# Side-chain replacements in a minibinder against a thioredoxin-like protein

The binder covers a largely hydrophobic surface on a thioredoxin-like protein from Agaricomycotina, where helices flank several strand residues and charged side chains line the rim. It is a 64-residue minibinder that meets this surface with two helices. Every structure and binding effect described here is predicted by computation, not measured.

Target sequence: MPMSVYRSEKDGAWESIERRFEGMPLIVFSKTYCPYSRRAKALLASYNLSPAATIVEVDLRDDGDLIKHILTRLTGRGTFPNAILNGVSIGGSDDLHSLHAQGRLQEIIENAGIHTDGG

Starting binder sequence: MSRERVREILEIAREAAREFAERIRERAESGESPEELRRQVMHFLILLMLWVLDKLREEAEASQ

In silico complex, binder last:
Amino acid sequence: MPMSVYRSEKDGAWESIERRFEGMPLIVFSKTYCPYSRRAKALLASYNLSPAATIVEVDLRDDGDLIKHILTRLTGRGTFPNAILNGVSIGGSDDLHSLHAQGRLQEIIENAGIHTDGG
Amino acid sequence: MSRERVREILEIAREAAREFAERIRERAESGESPEELRRQVMHFLILLMLWVLDKLREEAEASQ
């Protein structure tokens, strides 16, 4: 059996993909040079997340424009940063800072199964 | 990039989509709200996108 397609005989194809990303409930699509992306990542990091947010730096990938188009169709947001929590965009930098100021961001993150230790 | 490898990646994605669709049907029958089902579908689509794109990039790098 080729190693590239080998999986546990008990796992289906989606289960195998989902298990790979099981530790990725929070994904932040980001541009390394963008000040808003930097602030969003810093705010999220201040919560000491476990698991940590998965960062996708779209400006470092040759398929970044494709990712942007797909995210626009799926989430309605075509700008960065875009924080996706278990399939729902919880917004960009301003949205995250507003949730934080309201005292709601930690609860939203924890309800998604992510441990926090700060904020 | 090998055509055989690309076909293999896409067949795995197709199989994953079939499995996921069956699970969504089961969850709908068990009473999940339409809003929660939509969230689960969006989660699936984002993860599948990342998986497929990462696999295609890995294959392109291996062929260079």

Each mutant is made from, and compared with, the best design so far, called the working design.

## Arg23 to Met and Leu47 to Asp

With Arg23 to Met and Leu47 to Asp, the modelled interface deteriorates sharply, and the starting design stays. Originally, binder Arg23 forms a salt bridge with target Glu15, and Leu47 rests against target Trp14 and Phe21. The mutant cannot be placed reliably, so its contacts are unknown. Burying a carboxylate between aromatic rings is probably costly, but the two replacements are not separated.

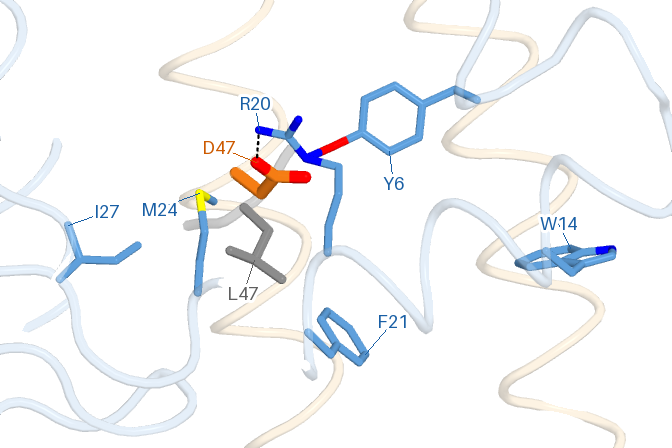
Leu47 to Asp, with the old side chain gray, the new one orange, and target residues including Trp14, Arg20 and Phe21 blue. Only one of the repeated predictions is pictured each time, with dashes for its possible hydrogen bonds; only those that persist from model to model count as bonds in the text.

## Arg57 to Glu

Arg57 to Glu makes the modelled interface deteriorate and is not kept. Binder Arg57, in the second helix, lies against target Arg61 despite their shared positive charge. Glutamate loses that contact and sits near target Asp62, apparently trading one repulsion for another.

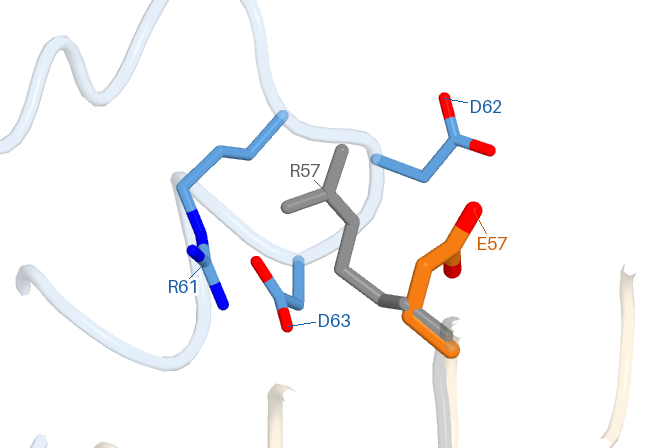
Arg57 to Glu beside target Arg61, Asp62 and Asp63.

## Phe20 to Tyr and Arg23 to Gln

The modelled interface is essentially unchanged by Phe20 to Tyr and Arg23 to Gln, and neither is adopted. In the binder's first helix, tyrosine preserves the aromatic contact with target Trp14. Glutamine gives up the salt bridge to target Glu15 and only grazes Trp14. That bridge seems dispensable, unless the tyrosine compensates for it.

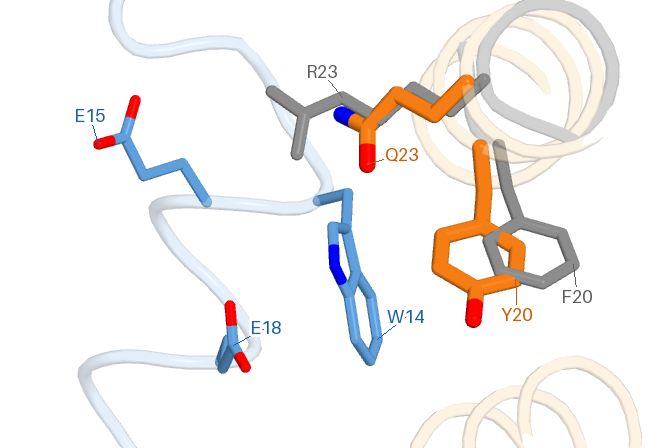
Phe20 to Tyr and Arg23 to Gln near target Trp14, Glu15 and Glu18.

## Ile12 to Gln

With Ile12 to Gln, the modelled interface improves greatly, and this mutant becomes the working design. Isoleucine in the first helix touches target Arg7, whereas glutamine hydrogen-bonds to the backbone of target Ala13. The binder shifts, bringing its Phe20, Gln40 and His43 onto target Phe21, while its Glu19 loses backbone hydrogen bonds to target Ala13 and Trp14. The gain plausibly reflects both the new polar anchor and closer enclosure of the target's aromatic ring.

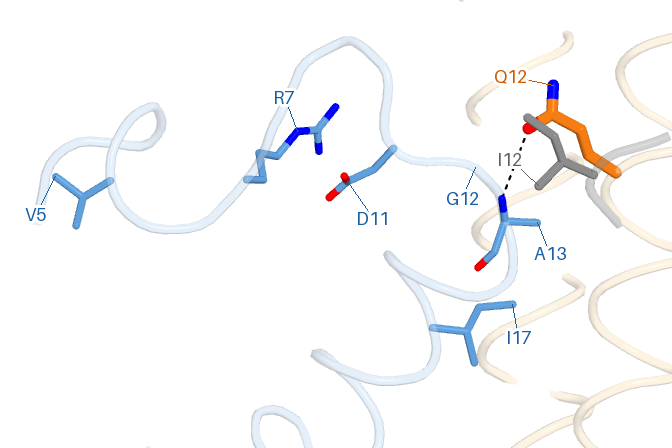
Ile12 to Gln among target Arg7, Asp11, Gly12 and Ala13.

## Phe44 to Pro and Leu47 to Gln

Phe44 to Pro with Leu47 to Gln causes a severe deterioration of the modelled interface, and both are discarded. In the working design, binder Phe44 contacts target Trp14 and Ile17, and binder Leu47 contacts target Ile17, Arg20 and Phe21. No dependable arrangement emerges for the mutant. Proline may disrupt the second helix, and glutamine puts a polar group in a mostly nonpolar site; either could be responsible.

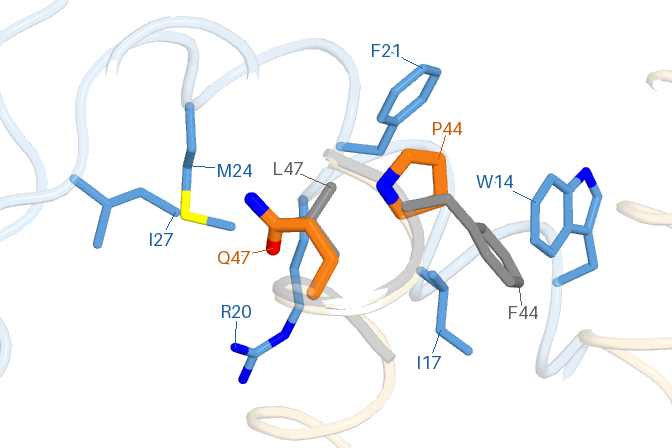
Phe44 to Pro and Leu47 to Gln with target Trp14, Ile17, Arg20 and Phe21.

## Arg39 to Asn

The modelled interface deteriorates with Arg39 to Asn, so the working design stands. Both side chains, early in the second helix, touch target Val88, leaving no local explanation. Elsewhere, binder Gln12 loses its hydrogen bond, and binder Phe20 and Gln40 leave target Phe21, which suggests an indirect effect on how the binder sits.

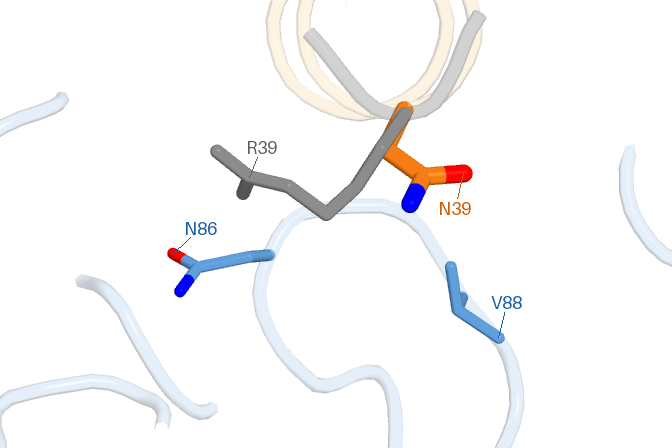
Arg39 to Asn next to target Asn86 and Val88.

## Leu50 to Phe

Leu50 to Phe makes the modelled interface deteriorate markedly and is dropped. Binder Leu50 fits against the target's strand residues Phe29 and Val56. Phenylalanine keeps Val56 but meets target Phe21 and Met24 instead of Phe29. Contacts along the first helix also rearrange, and binder Gln12 loses its hydrogen bond. The ring is probably too bulky to occupy the leucine's site.

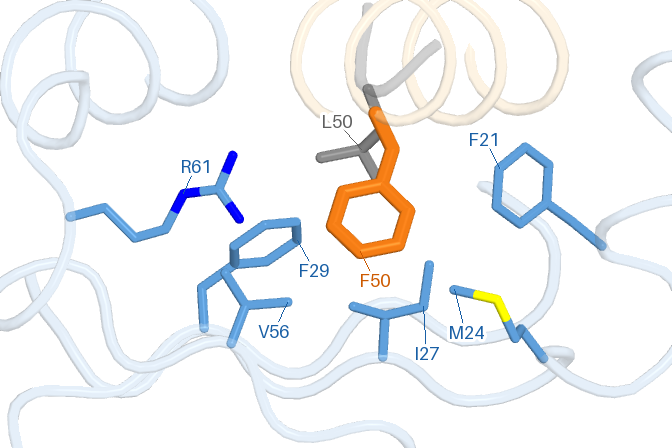
Leu50 to Phe amid target Phe21, Met24, Phe29 and Val56.

## Ala16 to Asp and Arg23 to Tyr

After Ala16 to Asp and Arg23 to Tyr, the modelled interface deteriorates strongly, and neither is retained. The binder's small Ala16 nestles against target Ala13 and Trp14; aspartate instead pairs with target Arg20. Tyrosine keeps the arginine's contact with target Trp14 but cannot replace its salt bridge to target Glu18. The binder's Gln12 hydrogen bond also disappears. The new charge pair apparently fails to offset these losses.

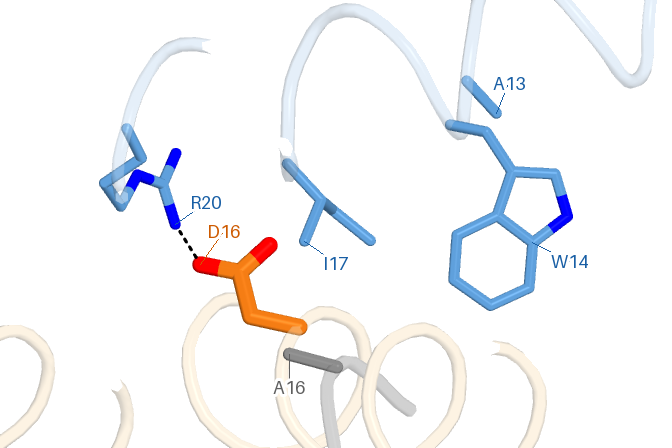
Ala16 to Asp facing target Ala13, Trp14, Ile17 and Arg20.

## Met42 to Leu and Leu50 to Pro

Combining Met42 to Leu with Leu50 to Pro makes the modelled interface deteriorate severely, and the pair is set aside. Beforehand, binder Met42 touches target Leu74 and Gly87, and binder Leu50 touches target Phe29 and Val56. The mutant's position on the target is uncertain. Proline, which lacks the backbone NH a helix needs, is the likelier cause, although neither replacement is tested alone.

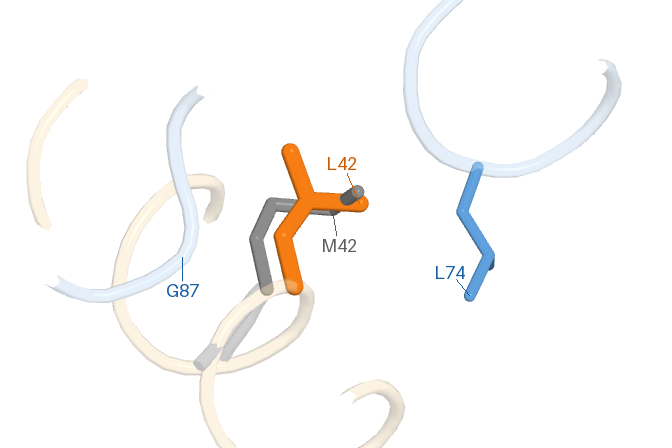
Met42 to Leu alongside target Leu74 and Gly87.

## Phe20 to Leu and Phe44 to Leu

Phe20 to Leu and Phe44 to Leu bring a large deterioration in the modelled interface and are not carried forward. Binder Phe20 spans target Trp14 and Phe21, whereas Leu20 makes no lasting contact. Binder position 44 keeps target Trp14 but loses Ile17, and binder Gln40 and His43 come off target Phe21. Despite some new contacts elsewhere, two leucines seem unable to fill the space of two broad rings.

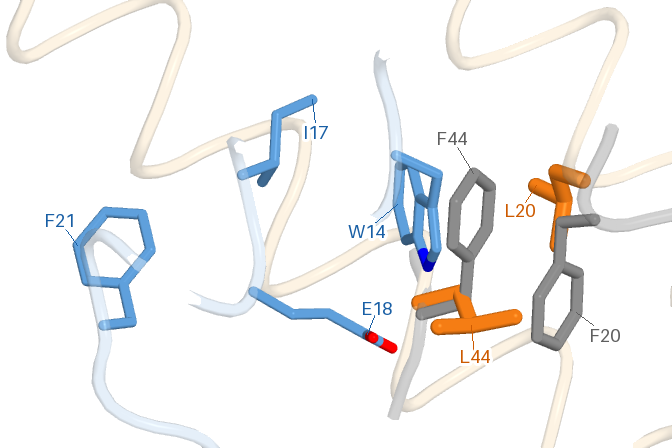
Phe20 to Leu and Phe44 to Leu around target Trp14, Ile17 and Phe21.

## Trp51 to Tyr

With Trp51 to Tyr, the modelled interface deteriorates greatly, so tryptophan stays. In the second helix, Trp51 covers target Ala13 and Ile17; tyrosine lies against target Ile17, Arg20 and Phe21. Binder Glu19 regains its original backbone bonds, while the Gln12 bond is lost and binder Phe20 and Gln40 leave target Phe21. The larger indole may help hold the arrangement that arrives with Gln12.

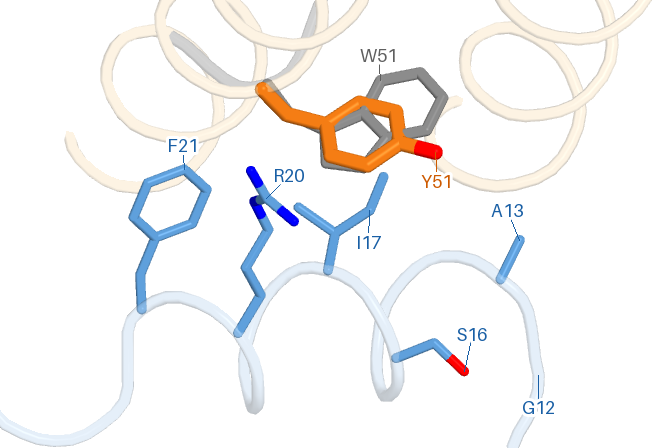
Trp51 to Tyr near target Ala13, Ile17, Arg20 and Phe21.

## Glu19 to Arg and Arg39 to Asn

When Glu19 to Arg accompanies Arg39 to Asn, the modelled interface improves, and both enter the working design. Binder Arg19 still leans on target Trp14 and adds a salt bridge to target Glu15. Binder Asn39 keeps the contact with target Val88, while binder Phe44 leaves Trp14. Because Arg39 to Asn alone is unfavorable in the same background, the gain points to Arg19, whose charge probably suits this acidic rim.

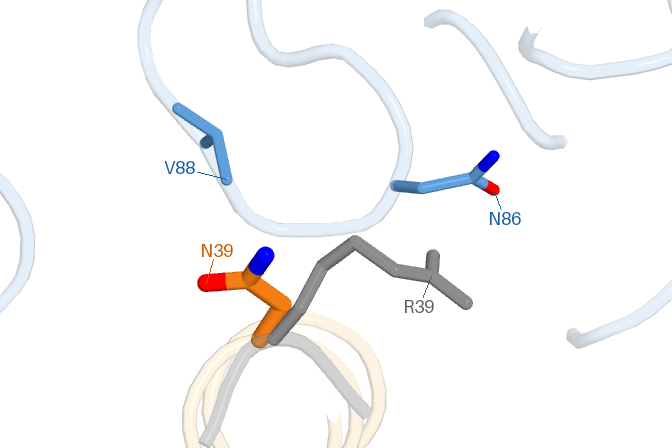
Arg39 to Asn with target Asn86 and Val88.

## Arg19 to Leu and Phe20 to Val

Following Arg19 to Leu and Phe20 to Val, the modelled interface deteriorates sharply, and the working design is retained. Both new side chains still touch target Trp14, but leucine forfeits the salt bridge to target Glu15, and the short valine misses target Phe21. Either loss could matter.

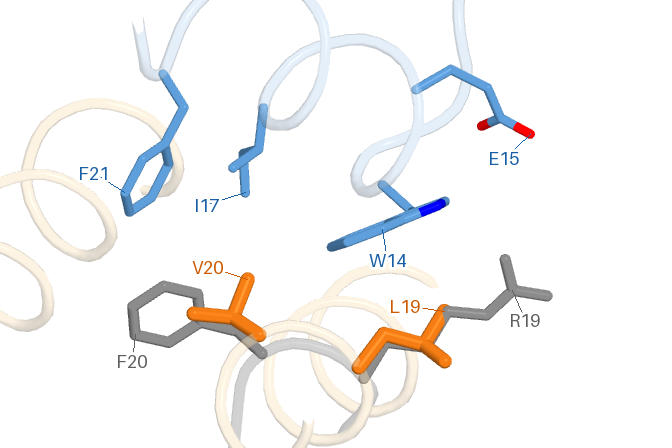
Arg19 to Leu and Phe20 to Val beside target Trp14, Glu15 and Phe21.

## Glu15 to Asp and Leu47 to Val

Binder Glu15 to Asp and Leu47 to Val together improve the modelled interface and are carried forward. The glutamate has no stable partner, whereas aspartate touches target Lys10. Valine keeps the leucine's contacts with target Arg20 and Phe21 but not Ile17. Binder Arg19 gains a salt bridge to target Asp11, and binder Phe44 reaches target Phe21. Binder Gln12 now rests on target Ala13 without its hydrogen bond, so that bond is not essential. The benefit cannot be assigned to either replacement alone.

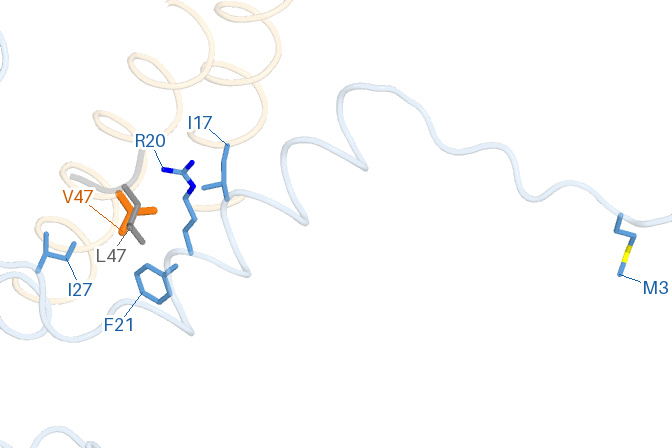
Leu47 to Val opposite target Ile17, Arg20, Phe21 and Ile27.

## His43 to Gln and Val47 to Leu

With His43 to Gln and Val47 to Leu, the modelled interface deteriorates, and neither is kept. Binder His43 hydrogen-bonds to the backbone of target Phe21; glutamine bonds instead to the backbones of target Met24 and Gly87. Leucine recovers the contact with target Ile17, and the binder's Gln12 hydrogen bond returns. However, binder Asp15 loses target Lys10 and binder Arg19 loses target Asp11, which may outweigh those gains.

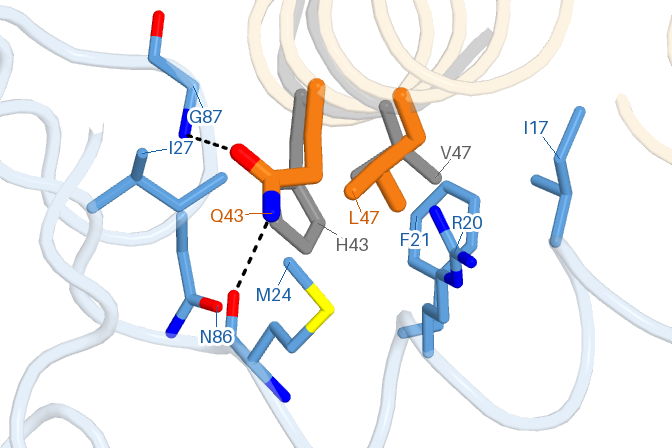
His43 to Gln and Val47 to Leu among target Ile17, Phe21, Met24, Asn86 and Gly87.

## Ile46 to Leu

Ile46 to Leu leaves the modelled interface about the same, and isoleucine remains. Binder Ile46, in the second helix, touches the target's strand residues Phe29 and Ile84, while leucine touches only Ile84. Similar hydrophobic volume appears sufficient here, despite the different branching.

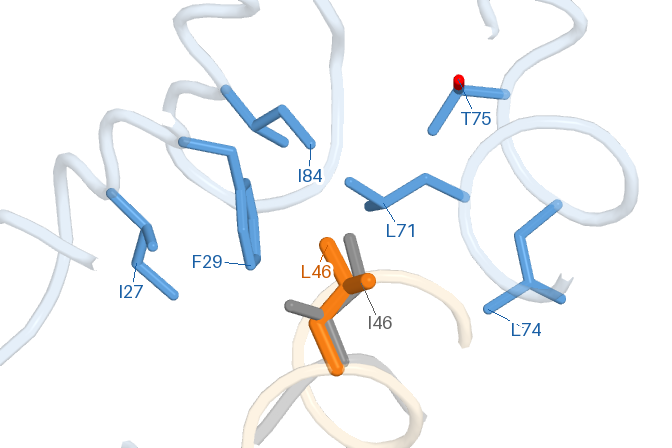
Ile46 to Leu with target Ile27, Phe29, Leu74 and Ile84.

## The resulting design and the target's preferences

The best design overall carries Ile12 to Gln, Glu15 to Asp, Glu19 to Arg, Arg39 to Asn and Leu47 to Val. Its modelled interface is greatly improved over the start and is predicted with confidence.

Final binder sequence: MSRERVREILEQARDAARRFAERIRERAESGESPEELRNQVMHFLIVLMLWVLDKLREEAEASQ

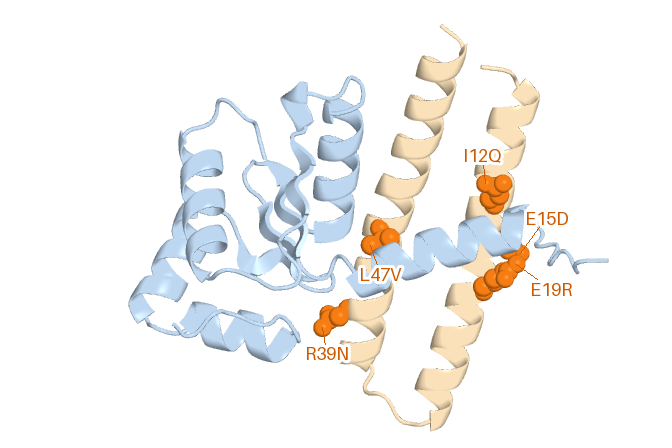
The final complex, with the target pale blue, the binder pale orange, and side chains that differ from the start as orange spheres.

The predictions favor a closely fitted hydrophobic center. Aromatic residues at binder positions 20 and 44, tryptophan at 51, alanine at 16 and a modest aliphatic residue at 47 surround target Trp14, Ile17 and Phe21, with binder His43 adding a backbone hydrogen bond. Over the target's strands, leucine suits binder position 50, and isoleucine or leucine serves at 46. At the rim, the predictions favor glutamine at binder position 12, beside target Ala13, and arginine at 19, within reach of target Asp11 or Glu15.

They disfavor phenylalanine at binder position 50, tyrosine at 51 and glutamate at 57, and asparagine at 39 is unfavorable on its own. On the less direct evidence of paired replacements, they also argue against proline in the second helix, acidic or polar side chains at 16 and 47, and smaller aliphatic residues in place of the rings at 20 and 44.